Q: The target is a YchJ family protein from Sulfurimonadaceae.

Target sequence: MSCYCGSDKTYETCCAPYVNGTLPAQHAETLMRARYCAYVLGRGEFLVATTVPARQVPEDADLITAHAKNTSWLKLDILRSVEADSEASVEFKAYYKEADGIMRVHHELSTFIKMEGHWYYDEGEFYHVSIGRNESCPCGSGKKYKKCCGSAV

Starting nanobody, numbered sequentially: QVQLQESGGGLVQAGGSLRLSCAASGTTSNIFETGWYRQAPGKEREFVATIFFINQKAYADSVKGRFTISRDNAKNTVYLQMNSLKPEDTAVYYCAVLRYEITDPSYKEDYWGQGTQVTVSS

Co-folded model of the target and the binder:
């Protein structure tokens, strides 16, 4: 079964070692992919633990888990990844559905900071994005968006 | 219940800067999102900027590159740093908080401040 992050590996060989704490992520993109998987799986504790320490709020773990219950994350596309020695950025699109069944896009430029040998999520700037009604549906069905994930259930 | 106190508004010349603050008190747990909105006379309230609890941010196109939203968790305060102000930025600025009910995540409550006036003279 392919990893939720969209790599060709299984989850168990791709992101699970990082989400489970077995291995530290050596690159910001690796961490970003693992954080996406944690969001899909409702692993709020991982998302808190991998946020810049000064900004960690332990109570956010439950809030993330509650939000994950109401969100169906469907696809991750990494658009750009730039990494320096102690700073990095990863630009991505994450496709999701809410209770209305309509697919939407979260487009974010995330920044990461390396502190004491460990990468942490710093912050993200996201943009309003629409999916064109006549575009091929991002779900991969082969249908136009308006006839697939762009219709309310 | 959440109470919101905005501050930092005032009169400033075009090109100037202001920093708005939104201090939250009361039941401040489970705040999912804090945002700034503005309303000019005779116009509808419009989105300015927002910050999520995990430090994701978004801006209206009209303020992008000029305004910065940030959060101080220790003070339960969200800031809007407004630089390169223009007369068209003149409005009452409102802080709004969206709070999640953990036991029923489909249930959300929003809270609004009373607003702070920003006036940018040419």
């Amino acid at each position: 079964m392919s990893c939720y992050c969209g790599s060709d590996k299984t989850y168990e060989t791709c992101c699970a070692p990082y989400v489970n704490g077995t291995l530290p992520a050596q690159h910001a993109e690796t961490l970003m992919r693992a954080r996406y998987c944690a969001y899909v799986l409702g692993r709020g504790e991982f998302l808190v633990a991998t946020t810049v320490p000064a900004r960690q709020v332990p109570e956010d773990a439950d809030l993330i888990t509650a939000h994950a219950k109401n969100t169906s994350w469907l696809k991750l596309d990494i658009l750009r990844s730039v990494e320096a020695d102690s700073e990095a950025s990863v630009e991505f699109k994450a496709y999701y559905k809410e209770a209305d069944g309509i697919m939407r896009v979260h487009h974010e430029l995330s920044t990461f900071i390396k502190m004491e040998g460990h990468w942490y999520y710093d912050e993200g700037e996201f943009y309003h994005v629409s999916i064109g009604r006549n575009e091929s549906c991002p779900c991969g069905s082969g249908k136009k968006y308006k006839k697939c994930c762009g219709s309310a259930v | 219940q959440v109470q919101l106190q905005e501050s930092g508004g005032g009169l400033v010349q075009a090109g100037g800067s202001l920093r708005l603050s939104c201090a939250a008190s009361g039941t401040t747990s489970n705040i999912f999102e804090t945002g700034w909105y503005r309303q000019a006379p005779g116009k509808e309230r419009e989105f300015v900027a927002t910050i999520f609890f995990i430090n994701q941010k978004a801006y209206a196109d009209s303020v992008k590159g000029r305004f910065t939203i940030s959060r101080d968790n220790a003070k339960n305060t969200v800031y809007l740093q407004m630089n390169s102000l223009k007369p068209e930025d003149t409005a009452v600025y409102y802080c709004a908080v969206l709070r999640y009910e953990i036991t029923d995540p489909s249930y959300k409550e929003d809270y609004w401040g009373q607003g702070t006036q920003v006036t940018v003279s040419s």

A: Every structure and effect on binding here is computed, not measured.

Q: A mutant nanobody with p.Ile31Glu, p.Pro105Phe and p.Ser106Arg is predicted to bind about as well as the starting template. True or false?

A: False; predicted binding is far worse. Ile31 in CDR1 brushes target Leu63, while Pro105 and Ser106 in CDR3 sit by target Asn70, the proline also touching Ala66. The mutant has no reliable placement, so the responsible mutation is unclear.

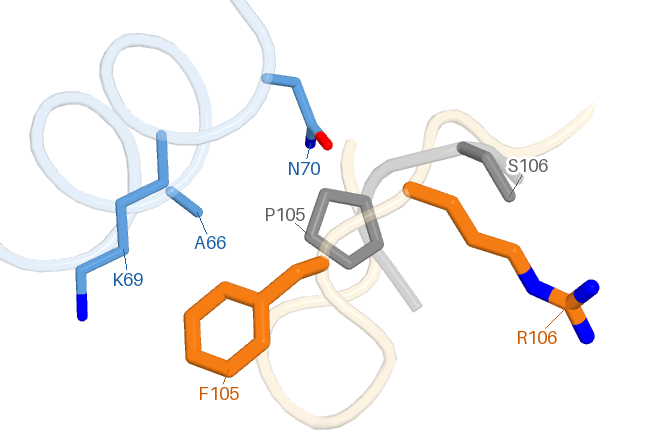
p.Pro105Phe and p.Ser106Arg near target Ala66 and Asn70, with old side chains gray, new ones orange and target residues blue. Here and below, any dashes link polar atoms that lie close in one sampled model; the discussion ignores those that don't recur across predictions.

Q: Assume p.Phe53Lys and p.Gln56Val enter CDR2. Is binding predicted to drop?

A: Yes, sharply, with no dependable pose. Phe53 rests against target Asp60, Leu63 and Ile64, a largely greasy patch that probably suits lysine poorly. Valine also cannot make Gln56's hydrogen bonds to target His106 and Glu108.

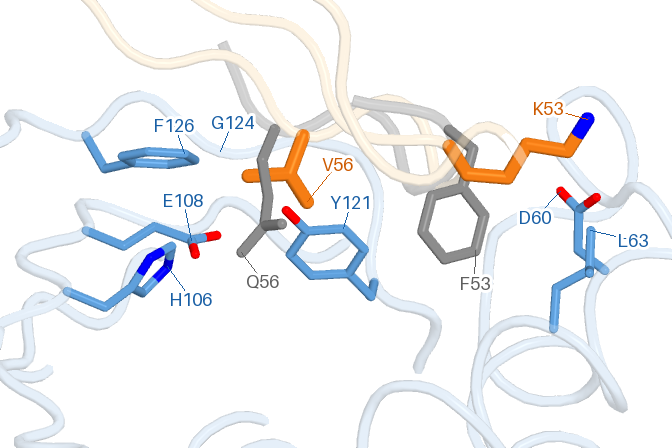
p.Phe53Lys and p.Gln56Val with target Asp60, Leu63, His106 and Glu108.

Q: Should p.Phe53Asp with p.Asn55Pro and p.Gln56Glu be avoided?

A: Yes, predicted binding plunges, and the pose is uncertain. Asn55 pairs its backbone with target Gly124, which proline, lacking an amide hydrogen, may prevent. The new acids could also be repelled by target Asp60 and Glu108.

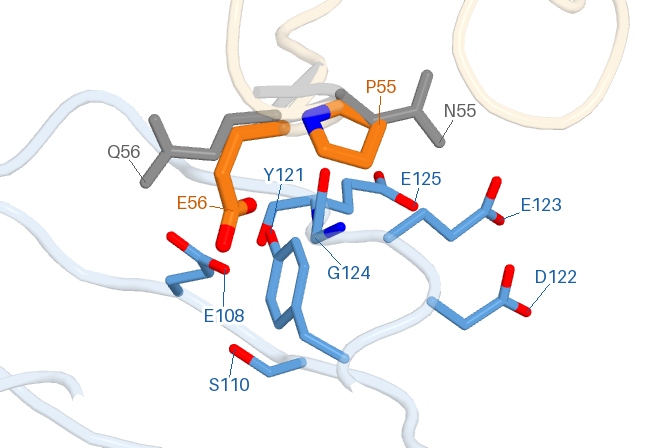
p.Asn55Pro and p.Gln56Glu laid onto the template's pose, with target Glu108, Glu123 and Gly124.

Q: Does p.Tyr59Leu sacrifice predicted binding strength?

A: No, it is preserved. The CDR2 tyrosine leans on target Glu125 and leucine only grazes it, suggesting that contact matters little. The template keeps tyrosine.

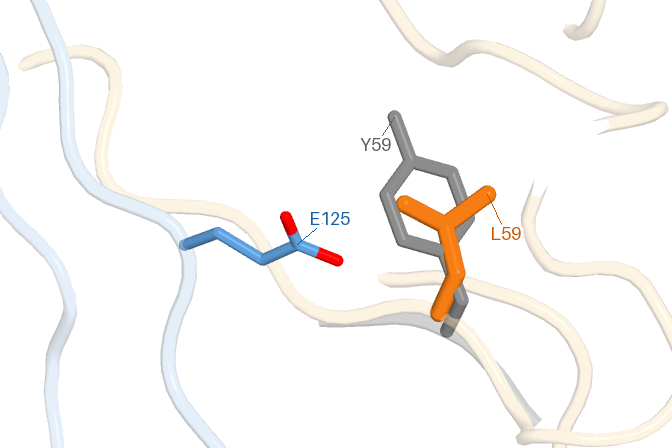
p.Tyr59Leu beside target Glu125.

Q: Is predicted binding gained or reduced with p.Asn30Val?

A: Reduced. In CDR1, valine presses against target Leu63, which asparagine only skims. That looks helpful, so the contacts don't explain the loss.

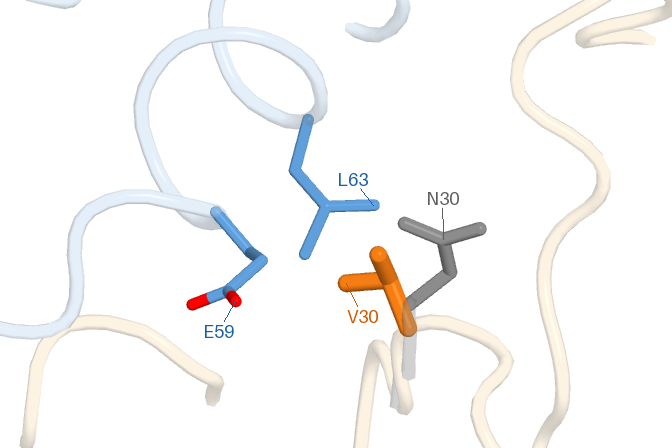
p.Asn30Val with target Glu59 and Leu63.

Q: Pick the word for predicted binding with p.Ile31Trp: stronger or weaker?

A: Neither; about equal. The nanobody adopts a different pose, trading isoleucine's faint contact with target Leu63 for tryptophan's with target Glu98. The template stands.

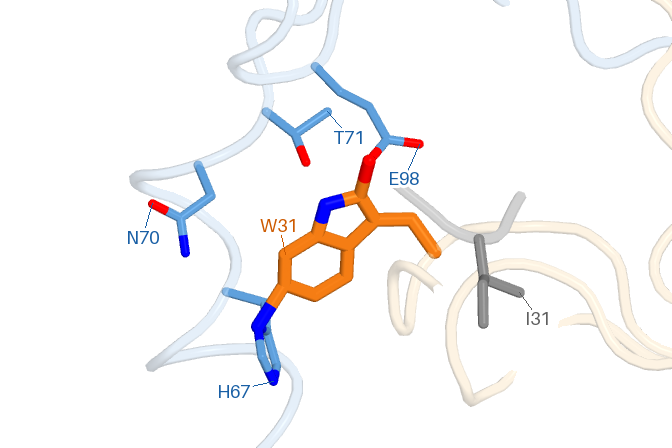
p.Ile31Trp near target His67 and Glu98, with the old binder laid onto the new pose.

Q: With p.Phe32Gln, p.Asn55Arg and p.Tyr100Arg, predicted binding matches the template's. True or false?

A: False; it is much worse, with no trustworthy pose. Phe32 in CDR1 and Tyr100 in CDR3 cover target Leu63 and His67, and polar replacements probably do that badly. Arginine at binder position 55 might also be repelled by the target's own Arg55.

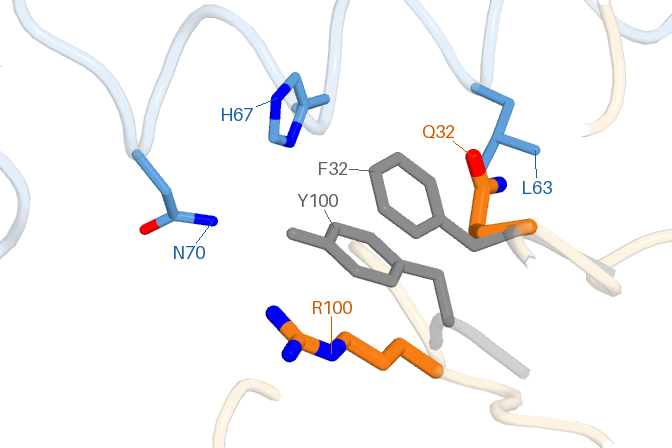
p.Phe32Gln and p.Tyr100Arg laid onto the template's pose, with target Leu63 and His67.

Q: Assume p.Phe32Tyr, p.Asn55Gly and p.Tyr59Val are introduced. Is binding predicted to drop?

A: Yes. Tyr32 keeps the ring contacts and adds a hydrogen bond to target His67, but Gly55 loses the bonds to target Glu123 and Gly124, and Val59 leaves target Glu125. Binder Gln56 and Pro105 lose hydrogen bonds too. Together, these losses seem to outweigh the gain.

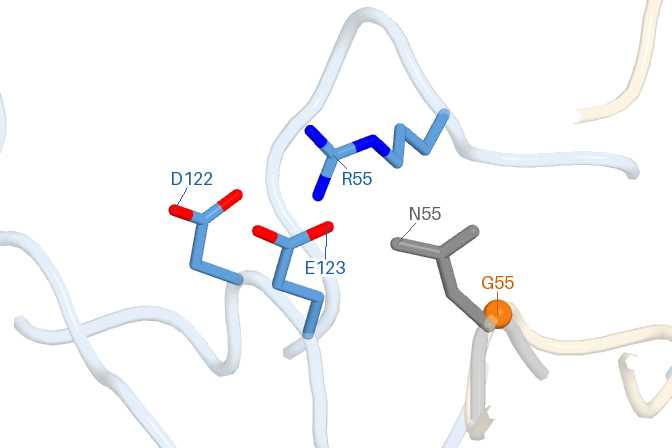
p.Asn55Gly with target Arg55, Asp122 and Glu123.

Q: Should p.Phe53Glu with p.Ala58Tyr and p.Ser106Thr be avoided?

A: Yes, predicted binding falls steeply, in a different pose. Glu53 abandons the Leu63 patch on the target and forms a salt bridge with Arg104, close to the like-charged Glu98. Tyr58 spreads from target Phe126 onto Gly124 and Glu125, while Thr106 has no lasting contact. Losing the hydrophobic anchor is one plausible cause.

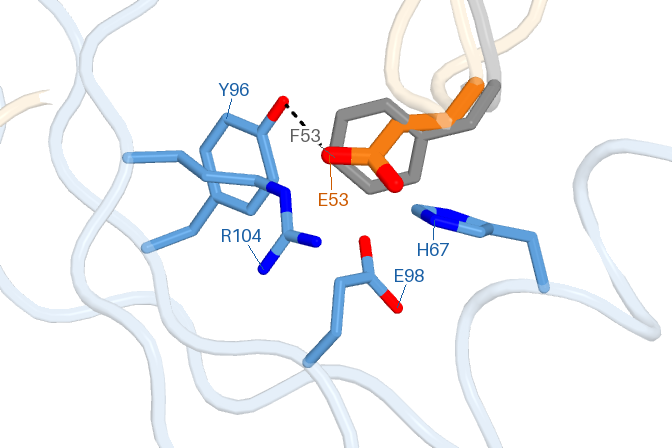
p.Phe53Glu with target Tyr96, Glu98 and Arg104, the old binder laid onto the new pose.

Q: Do p.Ile31Glu, p.Asn55Ser and p.Ala58Leu sacrifice predicted strength?

A: Yes, a great deal. Glu31 finds no partner, Ser55 keeps the backbone bond to target Gly124 but loses the hydrogen bond to Glu123, and Leu58 reaches beyond target Phe126 to His128. The pose shifts, perhaps to fit the leucine, loosening CDR3 from target His67 and Asn70.

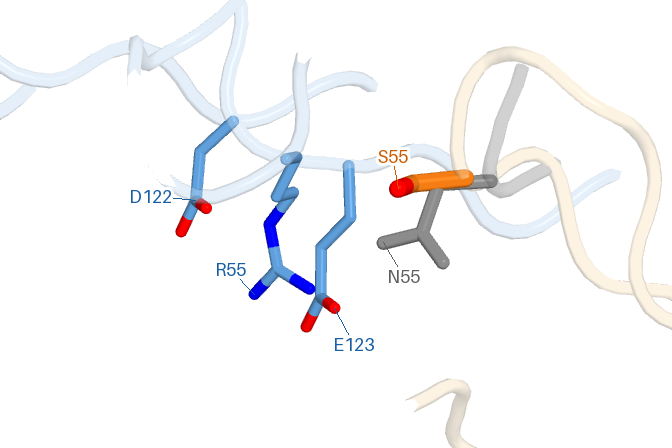
p.Asn55Ser with target Arg55, Asp122 and Glu123.

Q: Is predicted binding gained or reduced with p.Phe53Ile and p.Ile102Leu?

A: Gained, and this becomes the template. Ile53 retains target Asp60, Leu63 and Ile64, and Leu102 in CDR3 retains Asp62 and Leu63. Binder Asn30 also settles onto target Leu63. The new hydrophobic shapes may fit this helix better, though neither mutation is isolated.

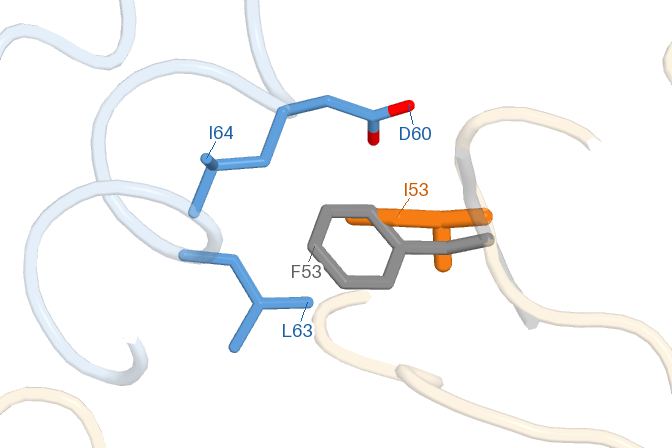
p.Phe53Ile against target Asp60, Leu63 and Ile64.

Q: Stronger or weaker: what is predicted for p.Phe32Trp, p.Tyr100Met and p.Pro105Val together?

A: Stronger, and all three are carried forward. Trp32 and Met100 still cover target Leu63 and His67, and Val105 touches Asn70 as well as the proline's partner, Ala66. Better nonpolar coverage of the helix may explain the gain, which comes although binder Asn55 loses its hydrogen bond to target Glu123.

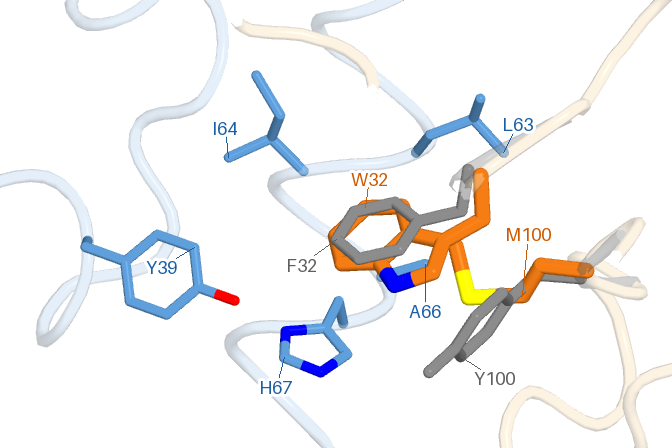
p.Phe32Trp and p.Tyr100Met with target Leu63, Ile64 and His67.

Q: The p.Gln56Ala mutant and this template are predicted to bind about equally. True or false?

A: True. Alanine gives up the hydrogen bond to target Glu108 but still touches Phe126, while binder Trp32 and Ile54 gain contact with target Ile64. The bond appears dispensable or compensated. Glutamine stays.

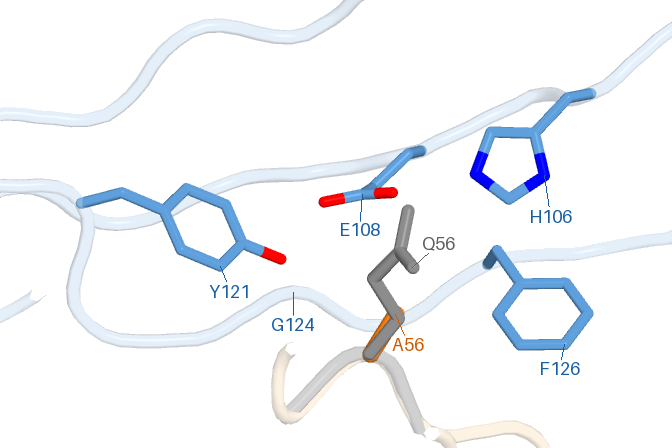
p.Gln56Ala with target Glu108 and Phe126.

Q: Assume p.Ser106Asn is introduced. Is binding predicted to drop?

A: No, it stays level, and serine remains. Asparagine turns a glancing contact with target Asn70 into a hydrogen bond, which may merely replace bonds to water.

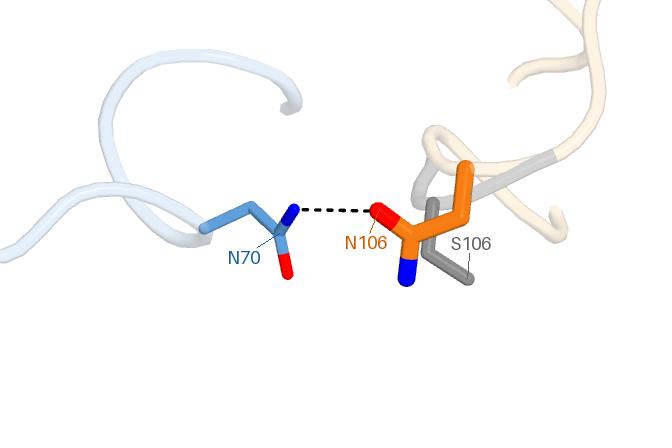
p.Ser106Asn beside target Asn70.

Q: Should p.Ile53Ala with p.Leu102Trp be avoided?

A: Yes, predicted binding drops heavily. Ala53 keeps target Asp60 but loses Leu63 and Ile64, and Trp102 leaves Asp62 and Leu63, only brushing Ala66. One seems too small and the other too bulky. A new salt bridge from binder Arg71 to target Asp60 doesn't make up for it.

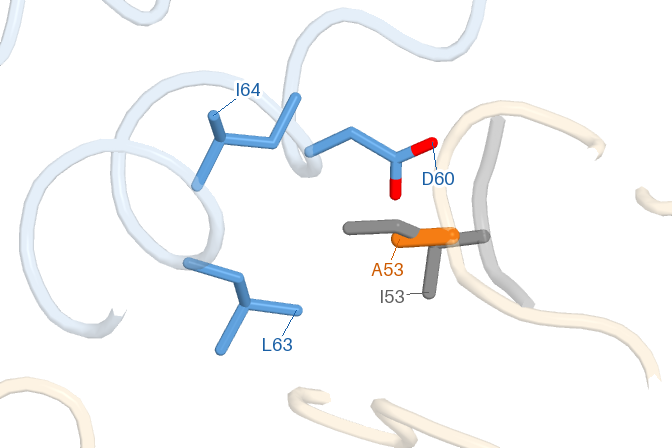
p.Ile53Ala with target Asp60, Leu63 and Ile64.

Q: Do p.Lys57His, p.Ala58Phe and p.Leu102Val sacrifice predicted strength?

A: Yes, severely. Lys57 in CDR2 has a salt bridge to target Glu123 and backbone bonds to Gly124 and Phe126; histidine keeps none. The pose shifts, with Phe58 lying along target Gly124 to Phe126 and Val102 moving to target Met103 and Val105. Disrupted strand pairing probably contributes.

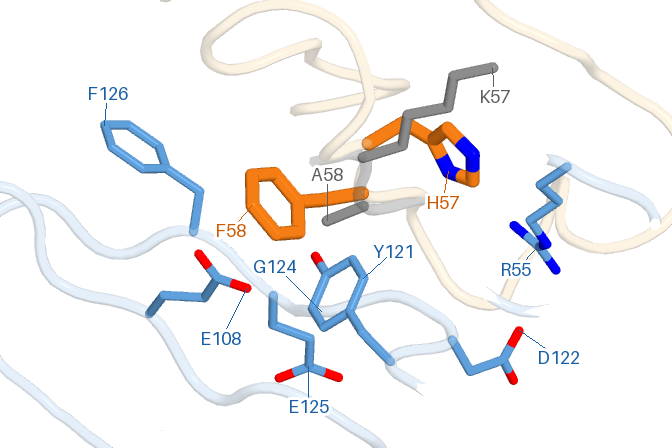
p.Lys57His and p.Ala58Phe with target Gly124, Glu125 and Phe126, the old binder laid onto the new pose.

Q: Is predicted binding gained or reduced with p.Ile54Leu?

A: Gained, so leucine joins the template. In CDR2, isoleucine only grazes target Arg35, Ile64 and Tyr121, whereas leucine sits firmly on Ile64, perhaps because it branches farther from the backbone. Binder Trp32 also reaches target Ile64, and Asn55 regains its hydrogen bond to target Glu123, though Gln56 loses its bond to Glu108.

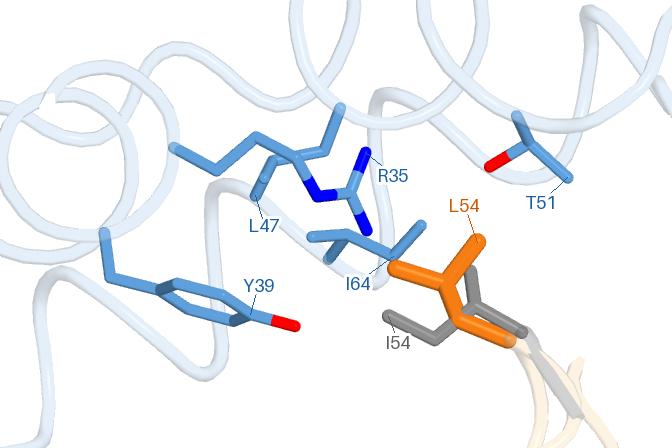
p.Ile54Leu with target Arg35, Tyr39 and Ile64.

Q: Stronger or weaker: what is predicted for p.Asn55His?

A: Neither; about equal, so asparagine stays. Histidine loses the hydrogen bond to target Glu123 but still touches it and Arg55, and keeps the backbone bond to Gly124. Binder Asn73 gains a bond to the backbone of target Arg55, possibly compensating.

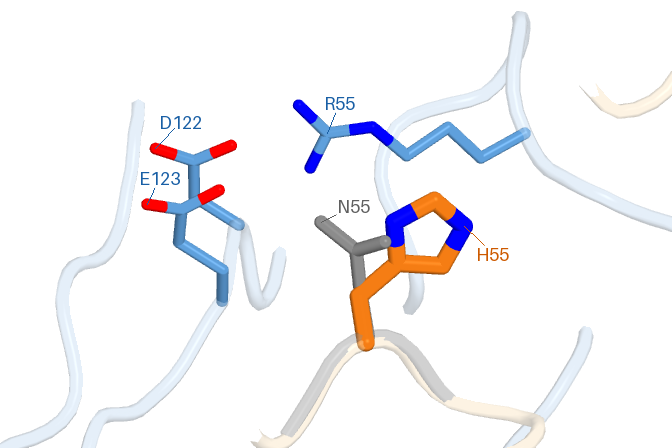
p.Asn55His with target Arg55, Asp122 and Glu123.

Q: Which design comes out best overall?

A: The one carrying p.Phe32Trp, p.Phe53Ile, p.Ile54Leu, p.Tyr100Met, p.Ile102Leu and p.Pro105Val. It is predicted to bind far better than the start, with a confidently modelled interface.

Its sequence: QVQLQESGGGLVQAGGSLRLSCAASGTTSNIWETGWYRQAPGKEREFVATIFILNQKAYADSVKGRFTISRDNAKNTVYLQMNSLKPEDTAVYYCAVLRMELTDVSYKEDYWGQGTQVTVSS

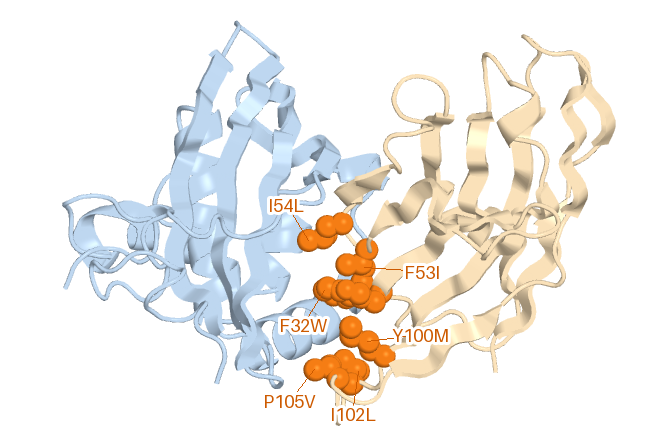
The final complex, target pale blue and binder pale orange, with side chains that differ from the start as orange spheres.

Q: What does this target want from a binder?

A: The predictions favor hydrophobic coverage of the target helix bearing Leu63, Ile64, Ala66 and His67. The binder supplies a large aromatic at 32 and medium nonpolar side chains at 53, 54, 100, 102 and 105. Only Leu54's benefit is shown by a single mutation.

They also favor CDR2 pairing with the target strand from Glu123 to Phe126: backbone bonds from binder Asn55 and Lys57, the lysine's salt bridge to Glu123, and Phe52 and a small Ala58 against Phe126. Binder positions 55, 56, 59 and 106 each tolerate a substitution, and individual side-chain hydrogen bonds there seem to count for little.

The predictions disfavor valine at binder position 30. They also disfavor mutants with a charge or alanine at 53, polar replacements at both 32 and 100, proline or glycine at 55, bulk at 58 or tryptophan at 102, though each of those comes from combined mutations.